# Binding a helical surface on an actinomycete heme-binding protein

How can a small protein cover a surface where greasy side chains lie beside charged groups and exposed backbone? It must shield the hydrocarbon from water while leaving the polar atoms either paired or solvated. The target here, a heme-binding protein from Actinomycetes, posed this problem with largely nonpolar helices bordered by loops containing glycine and arginine.

Target sequence: MSLTLDEARAVSDRVRGHAIGLGAAVTIAIVDDGGHLQVLDRMDDASPMSARIAPAKASSVALFRRDDTDLMNLQQAYPAVFAQIIDTAGTPIVAGRAARLIWRDGVVVGAIAIAGGTLAQDEACVDVGVGSLSSVAST

Starting minibinder, 81 residues: SKLIVEYENVNASPPDQKFIFILIDFMYDVAKRRYGDAPGIVYYLKIFSEYQKNDKGEDQLVTVLRLRNADGKLLMQIEVK

A model of the two together, with the target as the first chain:
Amino acid sequence: MSLTLDEARAVSDRVRGHAIGLGAAVTIAIVDDGGHLQVLDRMDDASPMSARIAPAKASSVALFRRDDTDLMNLQQAYPAVFAQIIDTAGTPIVAGRAARLIWRDGVVVGAIAIAGGTLAQDEACVDVGVGSLSSVAST
Amino acid sequence: SKLIVEYENVNASPPDQKFIFILIDFMYDVAKRRYGDAPGIVYYLKIFSEYQKNDKGEDQLVTVLRLRNADGKLLMQIEVK
């Protein structure tokens, strides 16, 4: 069971609305449970680099089945192994804050990541994103 | 697909078991993406420890995670030092 495009679009719209309220310009990336991109929305003033970072963070979280802090802890604890992981993965691997698994009924259905704002802004946006899907999925 | 995991001679001071589970999940997920996730496909992951020489010529205990397909072909390998 993976995110539908309609679900991913709704989550991104809610996050963008929250970012506007914060005065932040971010990029929002949402991937399915396989780490494959479904939505990439770069707000007008968000840096072009954030459009590369956000999807890489979301895909990485999905590939490892681990939230941002767990993945960052893995990189810090085992940097040589992490280098082998990067070489093995066949896709960009980026460990960073504001990247979370999306859960439905105890099952990972996708992941979301935010880049381009301050750390606090990006984390606030990702929290909204995770919370938004729970509301949509419960209907 | 199916993943079969075999531990052999993983002794004294192995990597944190939680970390090994993360690597198992990662390697299986990569294998499924590259080589398929259909019923009947089986992957074999062997996990073992051995001594290898480091850059100073000293013995270093290394834990190896080695993934093969049903035909015995090596698909990927990660070494934990």
């Amino acid at each position: 069971m993976s995110l539908t495009l309609d679900e991913a679009r709704a989550v991104s719209d809610r996050v963008r609305g929250h970012a506007i309220g914060l005065g932040a310009a971010v990029t929002i990336a949402i991937v399915d449970d396989g780490g494959h991109l479904q939505v990439l929305d770069r707000m007008d003033d968000a840096s072009p680099m954030s459009a590369r970072i956000a999807p890489a963070k979301a895909s990485s979280v999905a590939l490892f089945r681990r939230d941002d802090t767990d993945l960052m802890n893995l990189q810090q604890a085992y940097p040589a192994v992490f280098a082998q992981i990067i070489d093995t993965a066949g896709t960009p691997i980026v460990a960073g804050r504001a990247a979370r698994l999306i859960w439905r009924d105890g099952v990972v259905v996708g992941a979301i990541a935010i880049a381009g704002g301050t750390l606090a802004q990006d984390e606030a946006c990702v929290d909204v994103g995770v919370g938004s899907l729970s509301s949509v999925a419960s209907t | 697909s199916k993943l079969i995991v075999e531990y052999e001679n993983v002794n004294a001071s192995p990597p944190d078991q939680k970390f090994i589970f993360i690597l198992i999940d990662f390697m299986y997920d990569v294998a499924k993406r590259r080589y398929g996730d259909a019923p009947g496909i089986v992957y074999y992951l062997k996990i073992f420890s051995e001594y290898q020489k480091n850059d100073k010529g000293e013995d270093q205990l290394v834990t190896v995670l080695r993934l093969r397909n049903a035909d015995g072909k090596l698909l990927m390998q990660i070494e934990v030092k």

Every verdict on binding came from a prediction, with structures and outcomes alike computed rather than measured. Each variant was made from, and compared with, the best design so far, called the template.

## 1. Glu79Asn

Binder Glu79, on strand 4, formed a backbone hydrogen bond with target Gln84. Asparagine was predicted to be deleterious and was not kept. The variant could not be placed reliably on the target. Asparagine is a poor strand former, so it may have unsettled the backbone that made this bond.

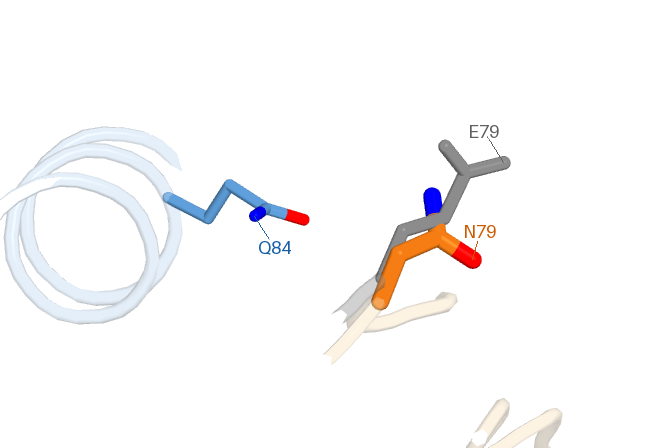
Glu79Asn beside target Gln84, with the old side chain in gray, the new one in orange and the target in blue. Each close-up shows one of several predicted models, with close polar atoms joined by dashes; the text counts only contacts that most of the models share.

## 2. Phe26Asn

On binder helix 1, Phe26 nestled against target Phe64, Ile85, Thr88 and Ala89. The asparagine variant came out behind in the prediction and was dropped. No dependable binding geometry emerged, plausibly because a small polar amide could not replace a ring in this mostly nonpolar patch.

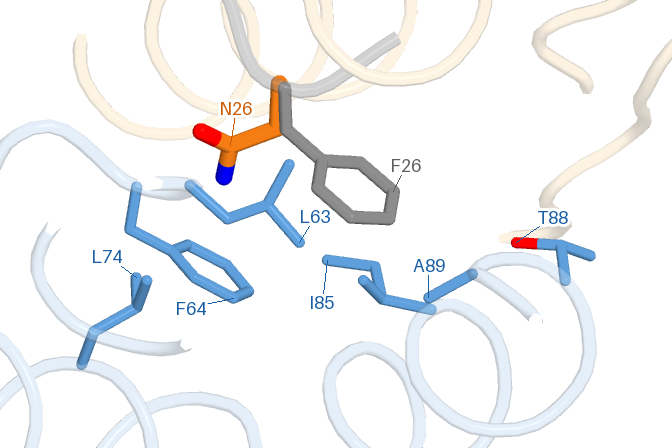
Phe26Asn with target Leu63, Phe64, Leu74, Ile85, Thr88 and Ala89.

## 3. Arg34Lys

Farther along the binder's helix, Arg34 hydrogen-bonded to the backbone of target Thr88. Lysine was predicted to improve binding greatly, and this variant became the template. The bond persisted, while binder Val30 gained contact with target Ala89, and binder Val80 with target Tyr78. Since the charge was unchanged, the slimmer side chain may have let the surfaces settle closer.

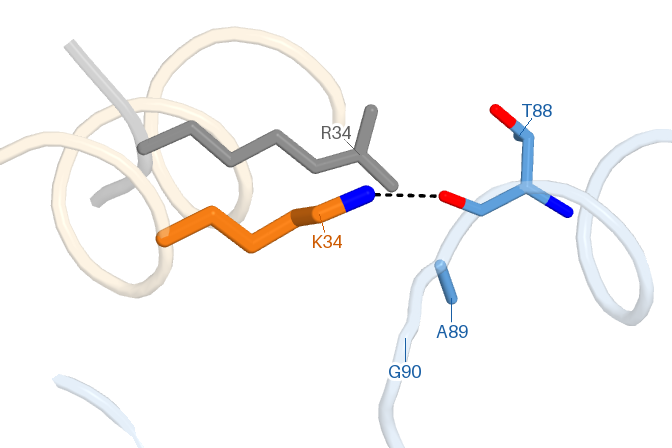
Arg34Lys with target Thr88, Ala89 and Gly90.

## 4. Asp29Asn

Binder Asp29, in helix 1, lay against target Leu63 and formed a salt bridge with target Arg65. Its amide counterpart came out ahead in the prediction and was carried forward. Asn29 gave up the salt bridge but stayed against Leu63 and hydrogen-bonded to its backbone. Binder Arg33 also gained a hydrogen bond to target His36, and binder Phe26 renewed its contact with target Thr88. An amide can donate a hydrogen bond where a carboxylate cannot, which may have suited this spot.

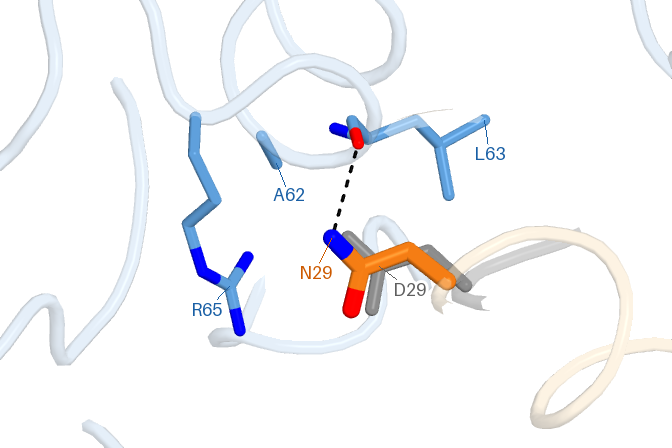
Asp29Asn with target Ala62, Leu63 and Arg65.

## 5. Phe19Val

Early in helix 1, binder Phe19 touched target Leu74, Tyr78 and Val81. Valine was predicted to be beneficial and entered the template. It reached only Leu74 and Tyr78, but binder Ile78 now met target Gln84 and Thr88. Removing the bulky ring perhaps allowed strand 4 to approach, trading one local contact for a better overall fit.

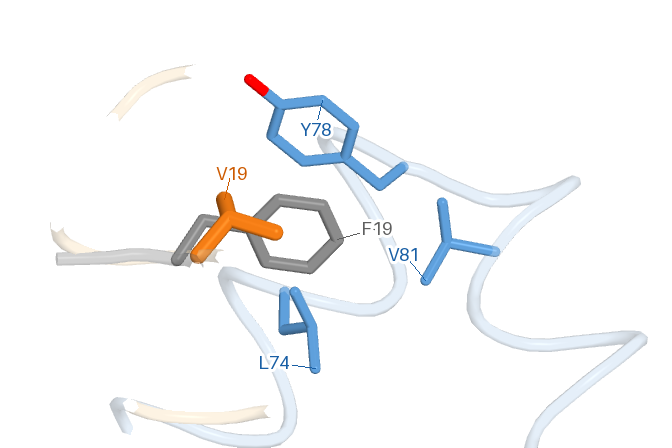
Phe19Val with target Leu74, Tyr78 and Val81.

## 6. Phe21Tyr

Binder Phe21, also in helix 1, only grazed target Arg66. Tyrosine was predicted to be neutral, so the template stood. The new ring was equally peripheral, and its hydroxyl apparently found no useful partner.

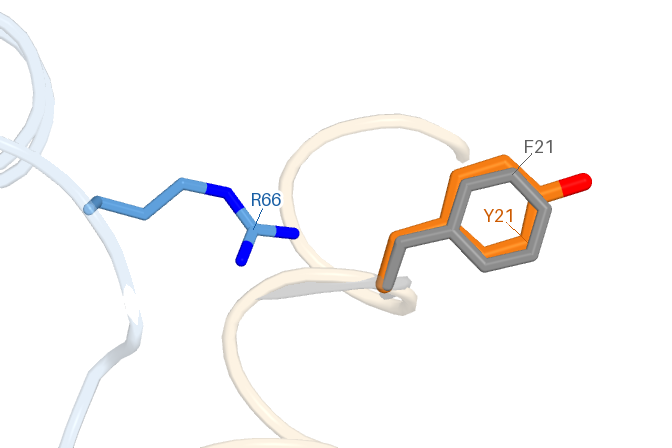
Phe21Tyr with target Arg66.

## 7. Lys18Glu

Lys18 of the binder's helix formed a salt bridge with target Asp70. Reversing the charge left predicted binding about the same, and lysine stayed. Glu18 paired with target Arg66 instead. With both charges available nearby, one ion pair probably stood in for the other.

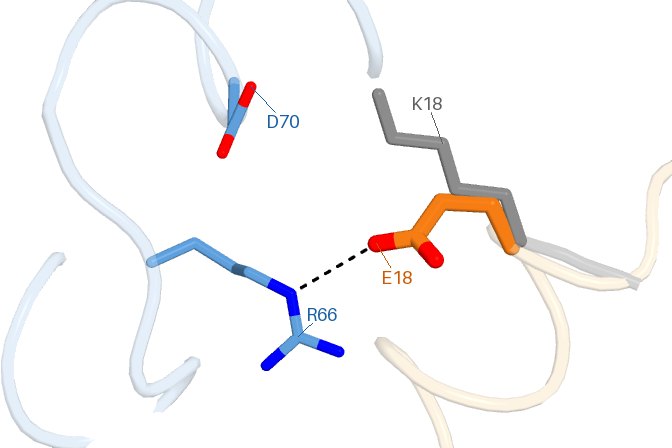
Lys18Glu with target Arg66 and Asp70.

## 8. Lys34Tyr

Binder Lys34 held the hydrogen bond to the backbone of target Thr88. Tyrosine was predicted to impair binding and was set aside. It bonded to the backbone of target Ala89 and Gly90 and rested on Gly90, but binder Phe26 and Ile78 both lost contact with Thr88. Like arginine, it may have been too bulky here for close seating.

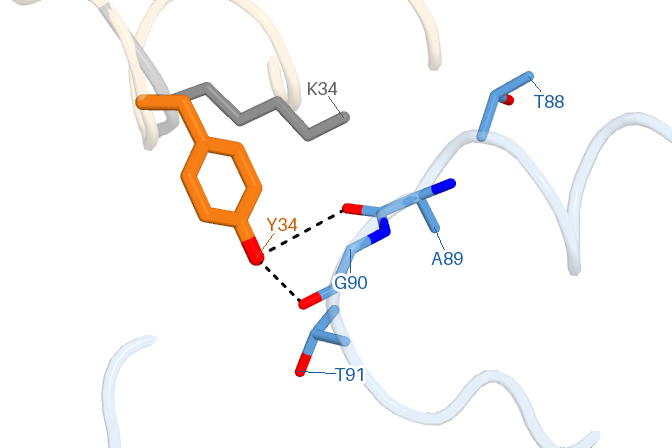
Lys34Tyr with target Thr88, Ala89, Gly90 and Thr91.

## 9. Gln77Arg

On strand 4, binder Gln77 made only glancing contact with target Gln84. The arginine variant came out level in the prediction and was not adopted. Arg77 remained at the fringe, and binder Ile78 lost its contact with Gln84 at no evident cost.

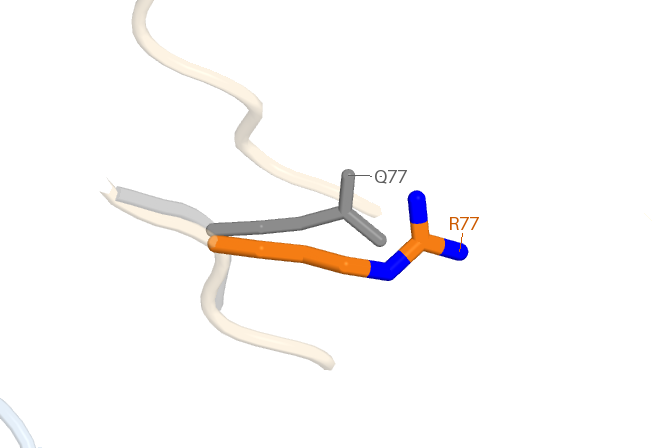
Gln77Arg, with no target residue close enough to be drawn.

## 10. Asn29Gln

Binder Asn29 touched target Leu63 and hydrogen-bonded to its backbone. Lengthening the side chain made little predicted difference, and asparagine remained. Gln29 still touched Leu63 but exchanged the backbone bond for packing and a hydrogen bond with target Arg65. Either neutral amide seemed able to find a partner here.

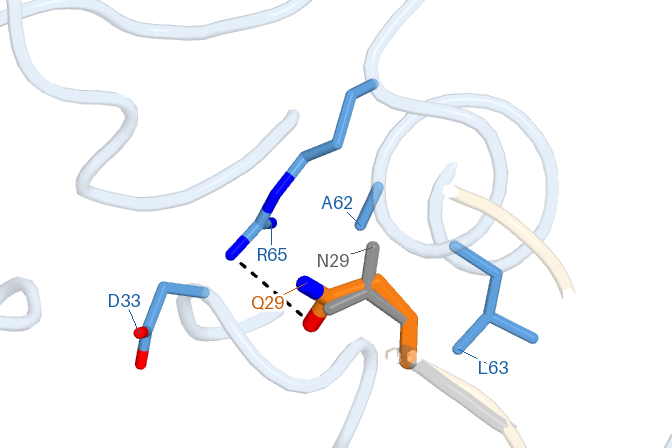
Asn29Gln with target Asp33, Ala62, Leu63 and Arg65.

## 11. Ile22Tyr

In helix 1, binder Ile22 rested on target Phe64 and Arg66. The prediction rated tyrosine about equal, leaving the template unchanged. The ring kept both contacts and also reached target Asp70 and Leu74, while binder Lys18 lost its salt bridge to Asp70. Gain and loss may have cancelled.

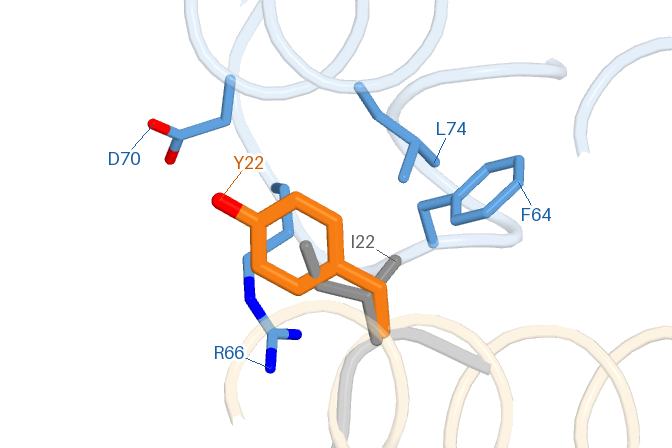
Ile22Tyr with target Phe64, Arg66, Asp70 and Leu74.

## 12. Phe21Asp

Binder Phe21 sat at the edge of the interface, just brushing target Arg66. Aspartate was predicted to be neutral and was not retained. Despite its complementary charge, it scarcely reached Arg66, and binder Ile78 slipped off target Gln84. Tolerance of such different side chains suggested that position 21 contributed little.

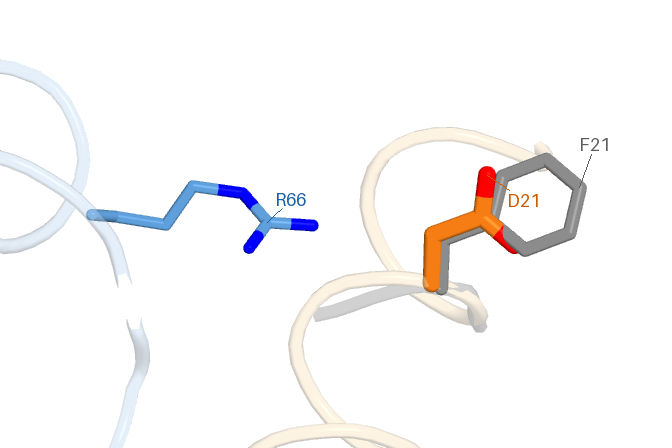
Phe21Asp with target Arg66.

## 13. Arg33Asn

Binder Arg33, late in helix 1, hydrogen-bonded to the backbone of target Gly34 and Gly35 and leaned on target His36. Predicted binding hardly moved with asparagine, so arginine stayed. Asn33 kept only the Gly34 bond, hinting that the other loop contacts were dispensable.

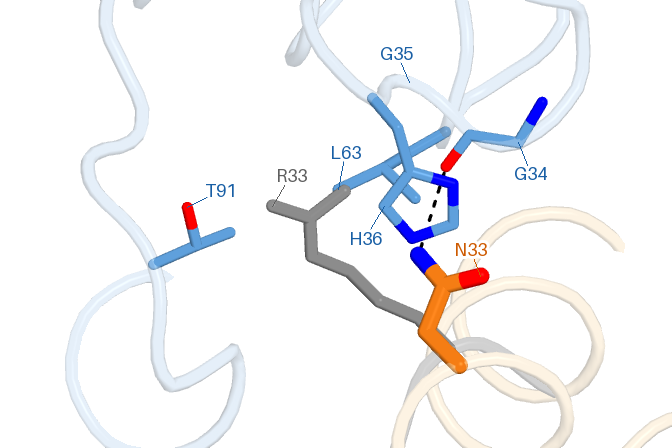
Arg33Asn with target Gly34, Gly35, His36, Leu63 and Thr91.

## 14. Phe26Lys

The ring of binder Phe26 still sat among target Phe64, Ile85, Thr88 and Ala89. Lysine came out far behind in the prediction and was discarded. As with asparagine, no trustworthy bound arrangement was found. The substitution probably both removed aromatic packing and put a charge where burial would be costly.

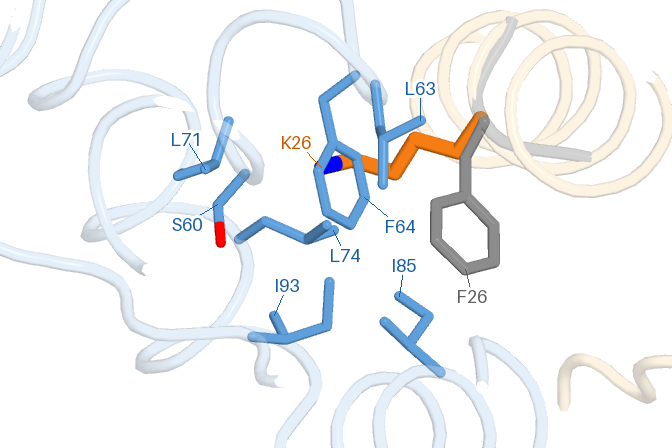
Phe26Lys laid onto the template's pose, with target Ser60, Leu63, Phe64, Leu71, Leu74, Ile85 and Ile93.

## 15. Val80Ile

Binder Val80, on strand 4, contacted target Tyr78 and Val81. Isoleucine was predicted to improve binding and joined the template. It kept the same partners, while binder Asp16 gained packing and hydrogen bonds with target Tyr78, and binder Lys18 lost its salt bridge to target Asp70. The extra carbon may have adjusted the fit around the tyrosine while preserving the branched shape that suits a strand.

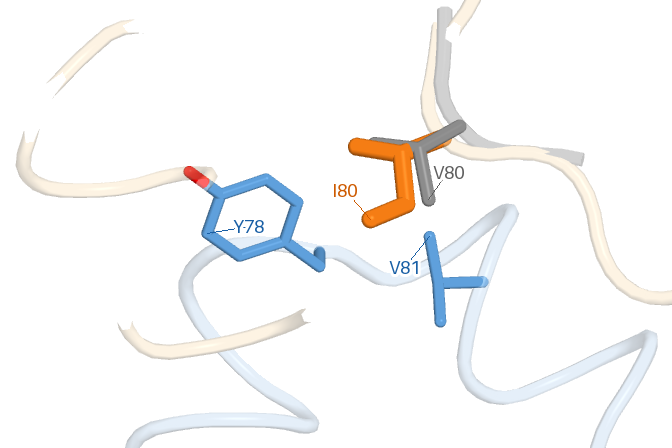
Val80Ile with target Tyr78 and Val81.

## 16. Glu79Leu

Binder Glu79 still made its backbone hydrogen bond with target Gln84. Leucine was predicted to be neutral, and glutamate was kept. The bond survived, so the charge appeared unnecessary. Leucine fits strands better than asparagine does, consistent with backbone shape mattering here, although the two were tried on different templates.

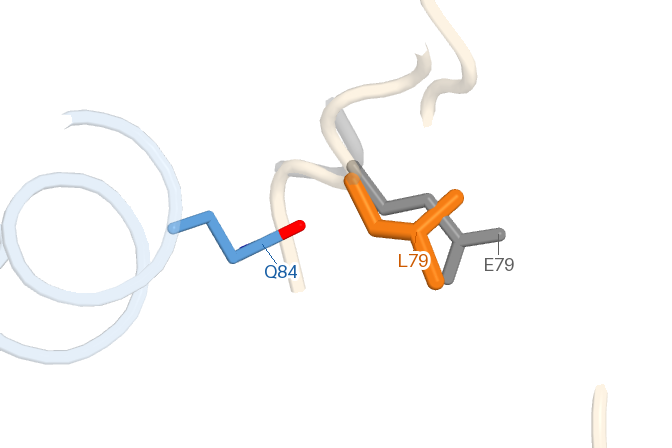
Glu79Leu with target Gln84.

## The final design and what the target wants

The best design was variant 15, carrying Phe19Val + Asp29Asn + Arg34Lys + Val80Ile. It came out far ahead of the start in the prediction, with a confidently modelled interface.

Final sequence: SKLIVEYENVNASPPDQKVIFILIDFMYNVAKRKYGDAPGIVYYLKIFSEYQKNDKGEDQLVTVLRLRNADGKLLMQIEIK

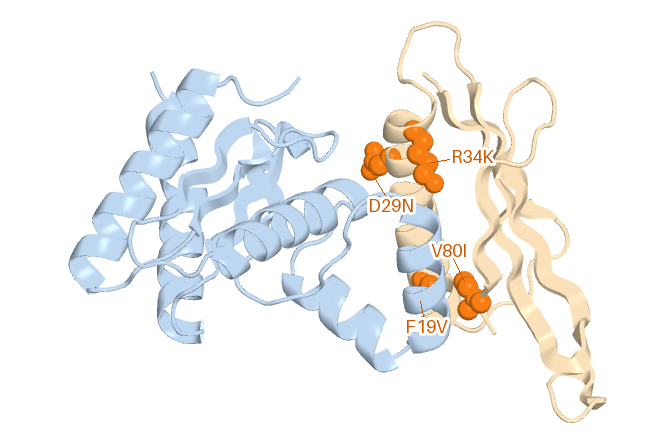
The final complex, with the target in pale blue, the binder in pale orange and the side chains that differ from the start as orange spheres.

The predictions favored a nonpolar helix face centered on binder Phe26, which, with Ile22, Leu23 and Val30, covered the target around Phe64, Ile85 and Ala89. Near target Tyr78, they preferred valine to phenylalanine at binder position 19, and isoleucine to valine at 80. At the polar border, they favored a neutral amide at binder position 29 and lysine at 34, which reached the backbone of target Thr88. Binder positions 18, 21, 22, 33 and 77 tolerated the substitutions tried.

The binder residues to avoid, according to the predictions, were polar or charged side chains at 26, aspartate at 29, bulky arginine or tyrosine at 34, and asparagine at 79, where the backbone bonded to target Gln84.